How does a small helical protein cover an oily surface without stranding the charged groups around it? That is the problem posed by U6 snRNA-associated Sm-like protein LSm1 from Cyanidiaceae. The site combines nonpolar side chains on β-strands with a neighbouring helix and loops that mix charged and aromatic residues.

Target sequence: MSDALVDDLDKRVLVYLRDGRFFLGYLRSFDQYGNLTLEDATERVVVNDEAFADIPRGLQVFRGENVVLFGAVDSEQRELEFLRKLRRVTEEEIRRMEQAVAEDHAALRRRERLEWPAFDDGAL

Starting design, a 94-residue minibinder: SKRPLTDEDDREFKRTLRELREVLKQDNPDDEEVRRLHRELAEIVARSDIVSDEDTRMFLEILMVQYDHGVPHDRLLKFIERFWRHLMRLRAAQ

Predicted structure:
């Protein structure tokens, strides 16, 4: 990791992981392998640009290999403007909403495949 | 449908990225224009036979999440450049 991480110590940062989750918290430490420690970390879940929940995670350590993006959150105003457009819901509700979206995507893929069975009549 | 990225795709991506950079230089960038340009970049990525639809959705989400949270624009632009360079390197290795 570069000297840029030193400039971000004790700042509120956003960490986006390769599994699609992202977190907000205060950068307290990093090491030569790019592992990051965030204090007061919050996992933010946003569904369909419609709803969000902030899930407290406390002290979190992220392996550098799993971090896709990292950066300081420089504009509280921009973040608040974004969140104001969304409905804040509970962790339980956002997880139900997430699951419903995942099921729609799976169902959509199944329907598209079923709609293509004639295409699979050996015309490859 | 997905296929190998072409030199025209590369020119189109770079042109779109230049446009995004110019919009982001404005004192009050037009939010809808930034989002449109993000989608255009993702549409080009989606053409690639080496990028899954899931990875394309994640690419776009990363752009939107950065933008929506006010991460500095130079970090956003560097991420996009790094991602595209990676794809071009993978294409060349095929």
């Amino acid at each position: 990791m570069s000297d840029a991480l030193v400039d971000d110590l004790d700042k509120r940062v956003l960490v986006y992981l390769r599994d699609g989750r992202f977190f907000l918290g205060y950068l307290r430490s990093f090491d030569q392998y790019g592992n990051l420690t965030l204090e007061d970390a919050t996992e933010r879940v946003v569904v369909n640009d419609e709803a969000f929940a902030d899930i407290p995670r406390g002290l979190q350590v992220f392996r550098g290999e799993n971090v896709v993006l990292f950066g300081a959150v420089d504009s509280e105003q921009r973040e608040l403007e974004f969140l104001r457009k969304l409905r804040r819901v509970t962790e339980e509700e956002i997880r139900r909403m997430e699951q419903a979206v995942a099921e729609d995507h799976a169902a959509l893929r199944r329907r598209e495949r079923l709609e293509w069975p004639a295409f699979d009549d050996g015309a490859l | 449908s997905k296929r190998p990225l072409t030199d025209e795709d590369d020119r189109e991506f770079k042109r779109t990225l230049r446009e995004l950079r110019e919009v982001l230089k404005q004192d009050n960038p037009d939010d809808e224009e930034v989002r449109r340009l993000h989608r255009e970049l993702a549409e080009i990525v989606a053409r690639s036979d080496i990028v899954s639809d899931e990875d394309t959705r994640m690419f776009l989400e990363i752009l939107m999440v950065q933008y929506d949270h006010g991460v500095p624009h130079d970090r956003l632009l560097k991420f996009i450049e790094r991602f595209w360079r990676h794809l071009m390197r993978l294409r060349a290795a095929q």

Every structure and binding outcome here is computed; none is measured. The binder begins with helix 3 lying across the target's L14, Y16, F22 and L69. Each trial mutates the reference, meaning the best design so far, and is compared with it.

## Trial 1: D31P/Y67F

Weaker or stronger in the prediction: the binder with D31P/Y67F?

Result: Much weaker. Binder D31, in helix 2, loses its salt bridge to target R78. In helix 3, F67 still rests against that arginine, but the tyrosine's hydrogen bonds are gone. Proline can also distort a helix. A new salt bridge from binder E32 to target K85 does not compensate, and neither mutation can be singled out.

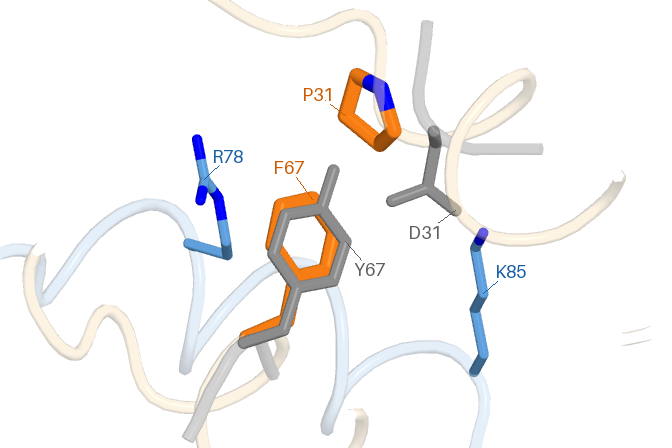
D31P/Y67F near target R78 and K85, with old side chains gray, new ones orange and target residues blue. These views use one predicted model apiece and draw its polar contacts as dashes; the text follows the consensus of the predictions, so the two can differ.

## Trial 2: I62S

Would I62S be expected to make the binder better?

Result: Probably not; it looks far worse. Binder I62, in helix 3, spans target Y16 and L69, whereas serine reaches only Y16. A small polar side chain likely leaves this oily patch poorly covered.

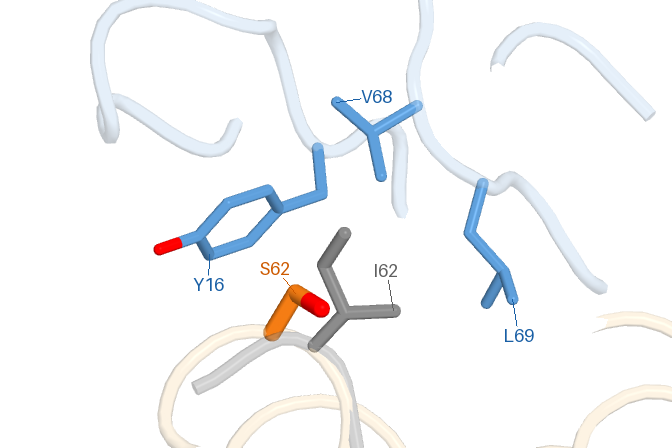
I62S with target Y16, V68 and L69.

## Trial 3: R35Y

Would R35Y help or hurt the modelled interaction with the target?

Result: Help. Binder R35, in helix 2, holds a positive charge close to target R78. Tyrosine makes no lasting target contact, so relief of repulsion is a plausible explanation. Binder D55 also gains contact with target R113. R35Y joins the reference.

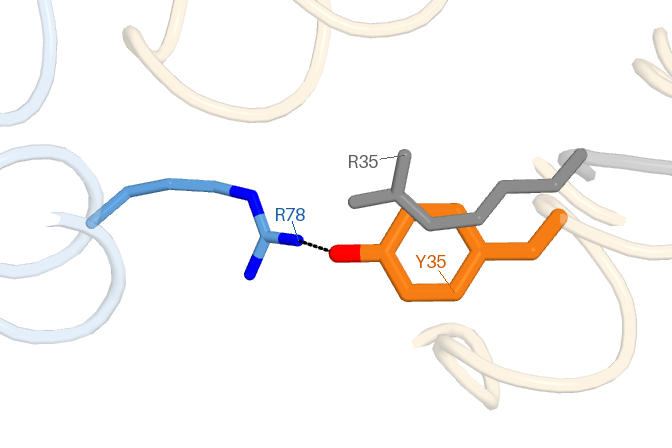
R35Y with target R78.

## Trial 4: H69W

What verdict would you give H69W for binding the target?

Result: Unfavourable; predicted binding falls sharply. Binder H69, at the end of helix 3, nestles among target L14, F22, L24, E79 and F82 and hydrogen-bonds to R44. Tryptophan cannot be placed with confidence, so its contacts are unknown. It may simply be too large for this pocket.

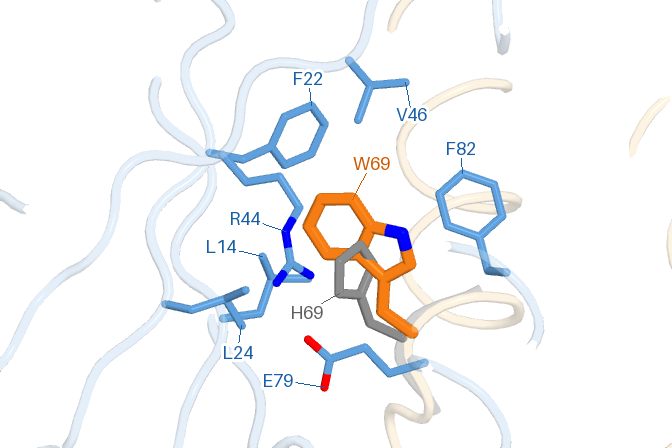
H69W amid target L14, F22, L24, R44, E79 and F82.

## Trial 5: D68N

Weaker or stronger, as computed: the binder with D68N?

Result: Stronger. Both side chains lie against target F82 from helix 3, so the contacts do not explain the gain. Asparagine keeps aspartate's size but drops the charge, which may be easier to accommodate beside an aromatic ring. D68N is carried forward.

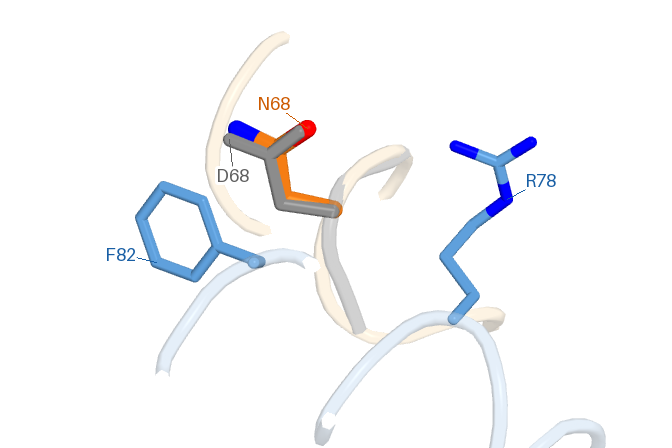
D68N with target R78 and F82.

## Trial 6: D31Y/M58I

Would D31Y/M58I make the binder better in the prediction?

Result: Probably not; it looks much worse. Binder Y31 gives up the salt bridge to target R78 and only grazes K85. In helix 3, M58 lies across target Y16 and R18, while the shorter, branched isoleucine touches W116 instead. Binder V71 also leaves target L14. Either mutation could be responsible.

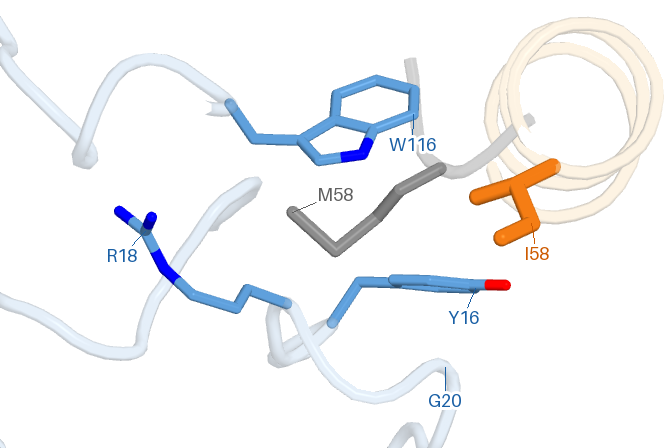
M58I with target Y16, R18 and W116.

## Trial 7: D31E

Is D31E predicted to help or hurt the interaction?

Result: Neither, really. The longer acid loses the salt bridge to target R78 and sits near the like-charged target E81. That bridge therefore seems dispensable, and its loss alone is unlikely to explain trials 1 and 6. The reference keeps D31.

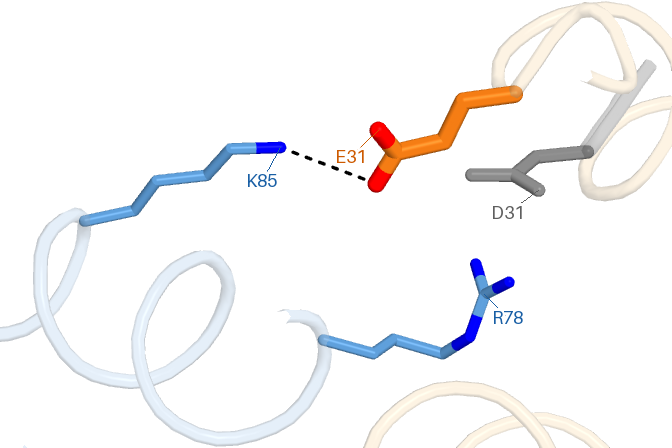
D31E with target R78 and K85.

## Trial 8: N68E/F79Y

What verdict would you expect on N68E/F79Y for binding?

Result: Unfavourable; predicted binding goes down. Binder E68 still touches target F82 but restores a negative charge there. In helix 4, binder F79 covers target V68 and L69, whereas tyrosine contacts F119 instead. Its hydroxyl may suit the oily patch poorly, though the two effects cannot be separated.

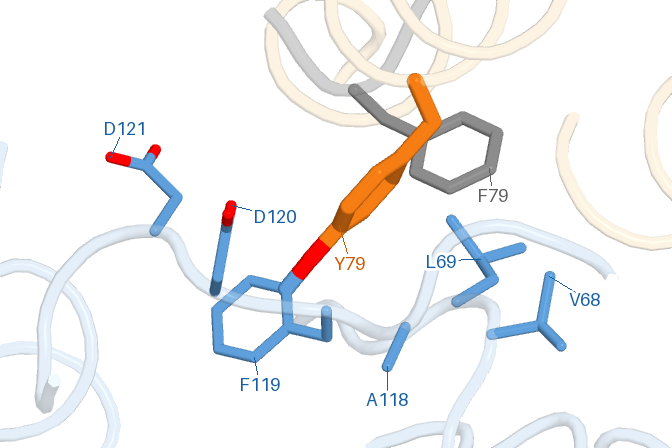
F79Y with target V68, L69 and F119.

## Trial 9: R75T/H86F

Weaker or stronger, as modelled: the binder with R75T/H86F?

Result: Stronger. Both mutations lie in helix 4. Binder R75 has a salt bridge to target D8 and a hydrogen bond to the backbone of target F70; threonine merely brushes the target's L69 to G71. Binder H86 has no steady contact, but phenylalanine settles against target L114 and P117. Binder V51 and S52 also pick up target L114 and R111, respectively.

Nonpolar packing on this target loop may outweigh the lost polar bonds, but neither mutation is tested alone. Both enter the reference.

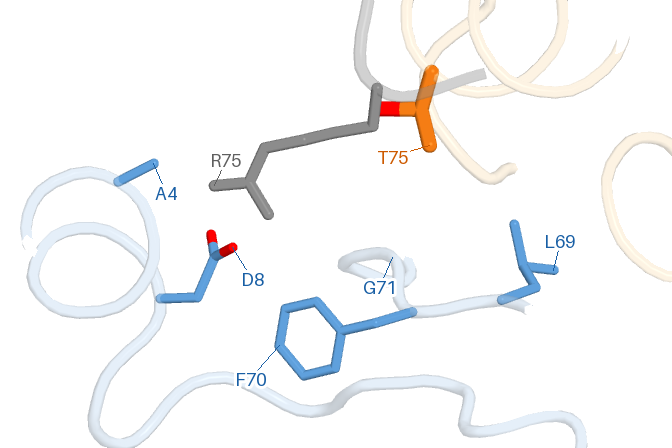
R75T with target D8, L69, F70 and G71.

## Trial 10: P72K

Would P72K be predicted to make the binder better?

Result: Probably not; it looks unchanged. Binder P72, in the loop after helix 3, rests on target D74. Lysine keeps that contact and adds a salt bridge to target D8 and a backbone hydrogen bond with A72. It also approaches the positive target K11, so gains and costs may cancel. Proline stays.

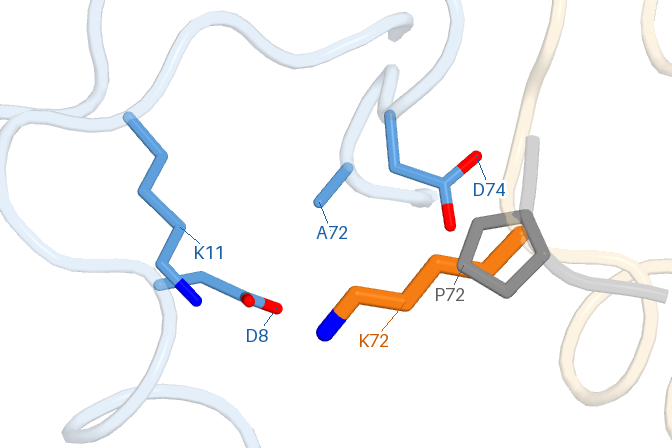
P72K with target D8, K11, A72 and D74.

## Trial 11: M58W

Would M58W help or hurt the computed interaction?

Result: Hurt, severely. Binder M58 now touches target Y16, R18 and W116. Tryptophan keeps R18 and reaches G20 but loses both aromatic partners. Binder D55 also loses its salt bridge to target R113 and hydrogen bond to W116. Flexible methionine seems to fit between strand and loop in a way the rigid ring cannot.

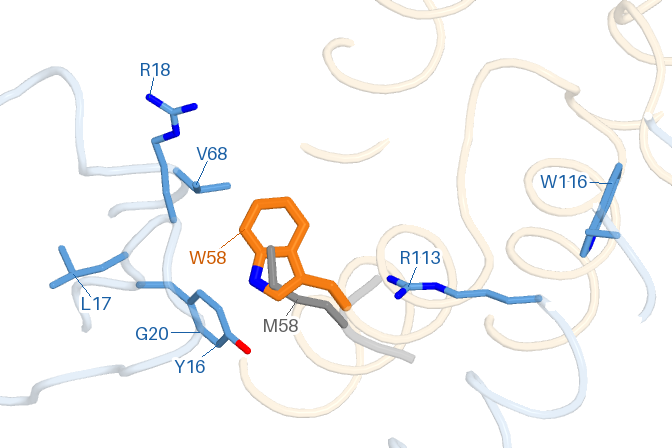
M58W with target Y16, R18, G20 and W116.

## Trial 12: S52I

What verdict would you give S52I for binding the target?

Result: Unfavourable; modelled binding drops steeply. Binder S52, in the loop before helix 3, touches target R111, while isoleucine finds no stable partner. Binder V51 loses target L114, and binder E54 and D55 lose their packing on R113. New contacts form elsewhere, suggesting that the branched side chain shifts this region into a poorer arrangement.

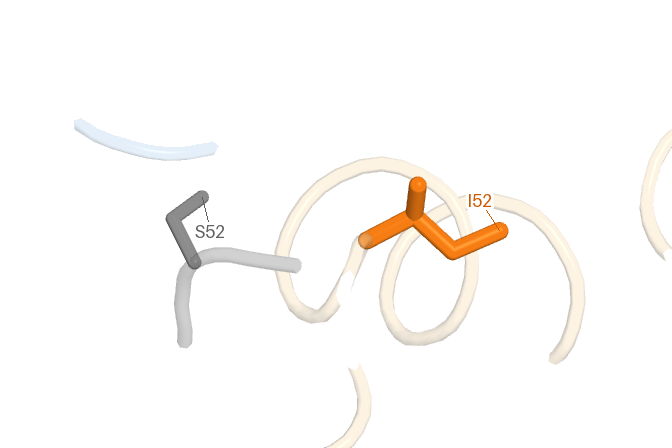
S52I, with the old binder overlaid on the new pose and no target residue near enough to draw.

## Trial 13: I50L

Weaker or stronger in the prediction: the binder with I50L?

Result: Neither. In the same binder loop, both isomers only skim target L114, so their branching probably matters little. The reference is unchanged.

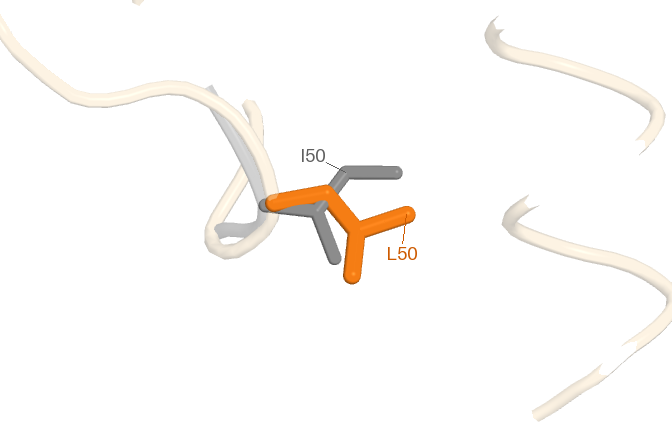
I50L, with no target residue close enough to show.

## Trial 14: K78R

Would K78R be expected to improve the binder?

Result: Probably not; it looks about the same. Binder K78, in helix 4, has no persistent target contact, and arginine just brushes the target's terminal A123 and L124. The charge is conserved and little surface appears to be gained. Lysine stays.

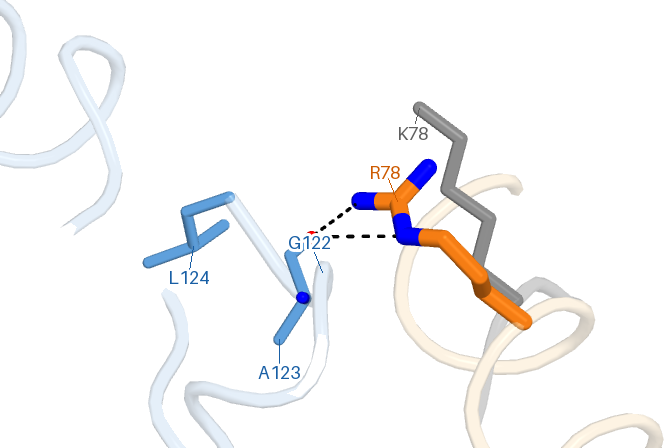
K78R with target G122, A123 and L124.

## Trial 15: N68Y/P72A

Would N68Y/P72A help or hurt the predicted interaction?

Result: Hurt. Binder Y68 keeps contact with target F82 and adds a backbone hydrogen bond to target E79. Binder A72 only grazes target A72 and D74, where proline sat against D74. Farther away, binder R57 leaves target H105 and binder E61 loses its packing on Y16. This trial alone cannot apportion the loss.

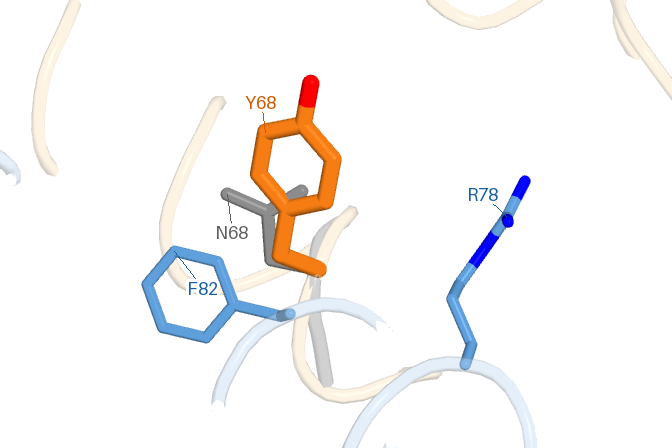
N68Y, paired here with P72A, beside target R78 and F82.

## Trial 16: N68Y

What verdict would you give N68Y alone for binding?

Result: Unfavourable; computed binding goes down, so the previous loss need not involve P72A. Tyrosine again touches target F82 and makes the backbone bond to E79. These contacts do not account for the decline, but the position may prefer a compact neutral side chain. The reference keeps N68.

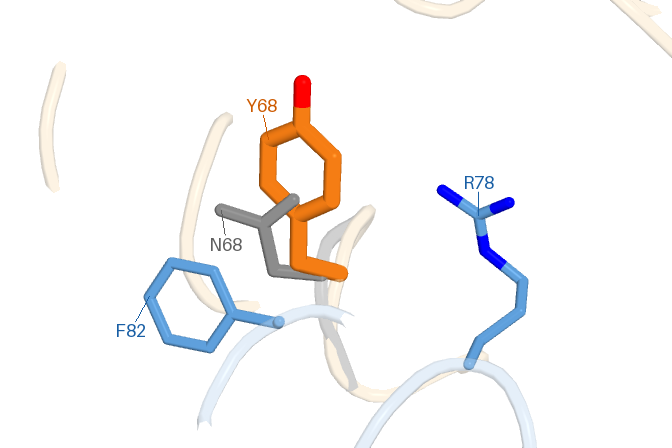
N68Y with target R78 and F82.

## Trial 17: F59E

Weaker or stronger, as computed: the binder with F59E?

Result: Far weaker. Binder F59, in helix 3, has only glancing contact with target W116, and glutamate has no steady contact at all. Yet binder V51, S52 and E54 lose their hold on target L114, R111 and R113. The phenylalanine may support the binder's own packing, and through it the surface that meets this loop.

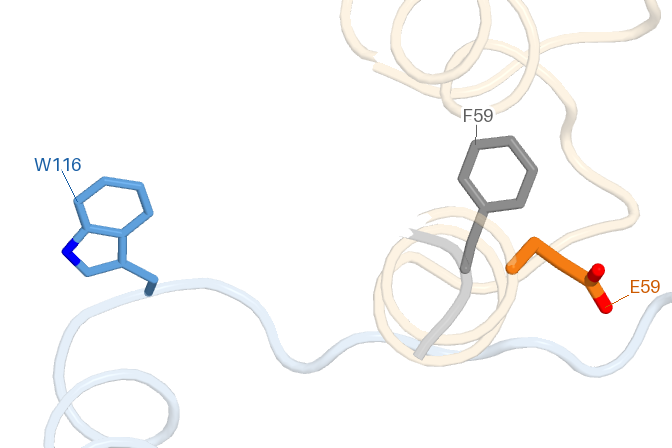
F59E with target W116.

## Trial 18: E54Y

Would E54Y make the binder better in the prediction?

Result: Probably not; it looks unchanged. Glutamate and tyrosine both lie against target R113 from helix 3, suggesting that this contact does not depend on a negative charge. E54 stays.

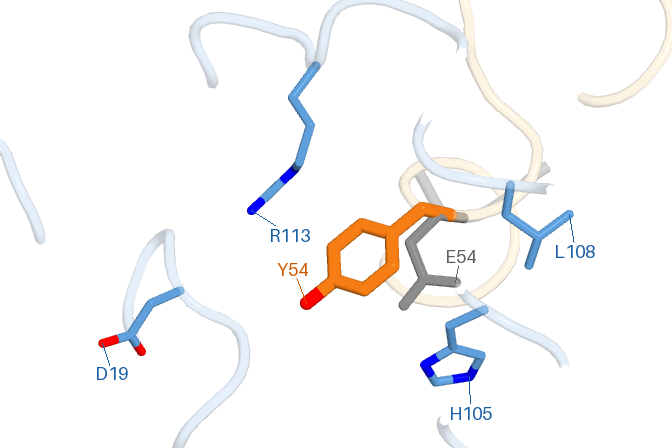
E54Y with target H105, L108 and R113.

## What this target wants

The best design, from trial 9, carries R35Y/D68N/R75T/H86F and is predicted to bind far better than the start, with a confidently modelled interface.

Final sequence: SKRPLTDEDDREFKRTLRELREVLKQDNPDDEEVYRLHRELAEIVARSDIVSDEDTRMFLEILMVQYNHGVPHDTLLKFIERFWRFLMRLRAAQ

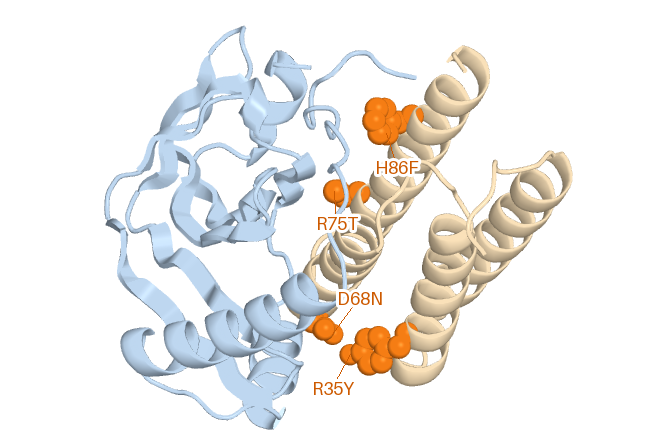
The final complex, target pale blue and binder pale orange, with side chains that differ from the start as orange spheres.

The predictions favour a closely fitted core on the target's strands: flexible M58 and nonpolar I62 of the binder over target Y16, and binder H69 in the pocket by target F22 and R44. Binder V65 and F79 extend the nonpolar cover, though neither is varied alone. Beside target F82, a small neutral amide at binder position 68 does best among those tried.

They also favour holding the target loop from R111 to P117. Binder S52, D55 and F86 meet it directly, with F86 arriving together with T75, while F59 probably supports it indirectly. Binder positions 50, 54, 72 and 78 tolerate the substitutions tried, and making or breaking a peripheral salt bridge need not change predicted binding.

On these predictions, avoid a positive charge at binder position 35 near target R78, tryptophan at 58 or 69, serine at 62, a bulky branched residue at 52, an acid at 59, and an acid or large ring at 68.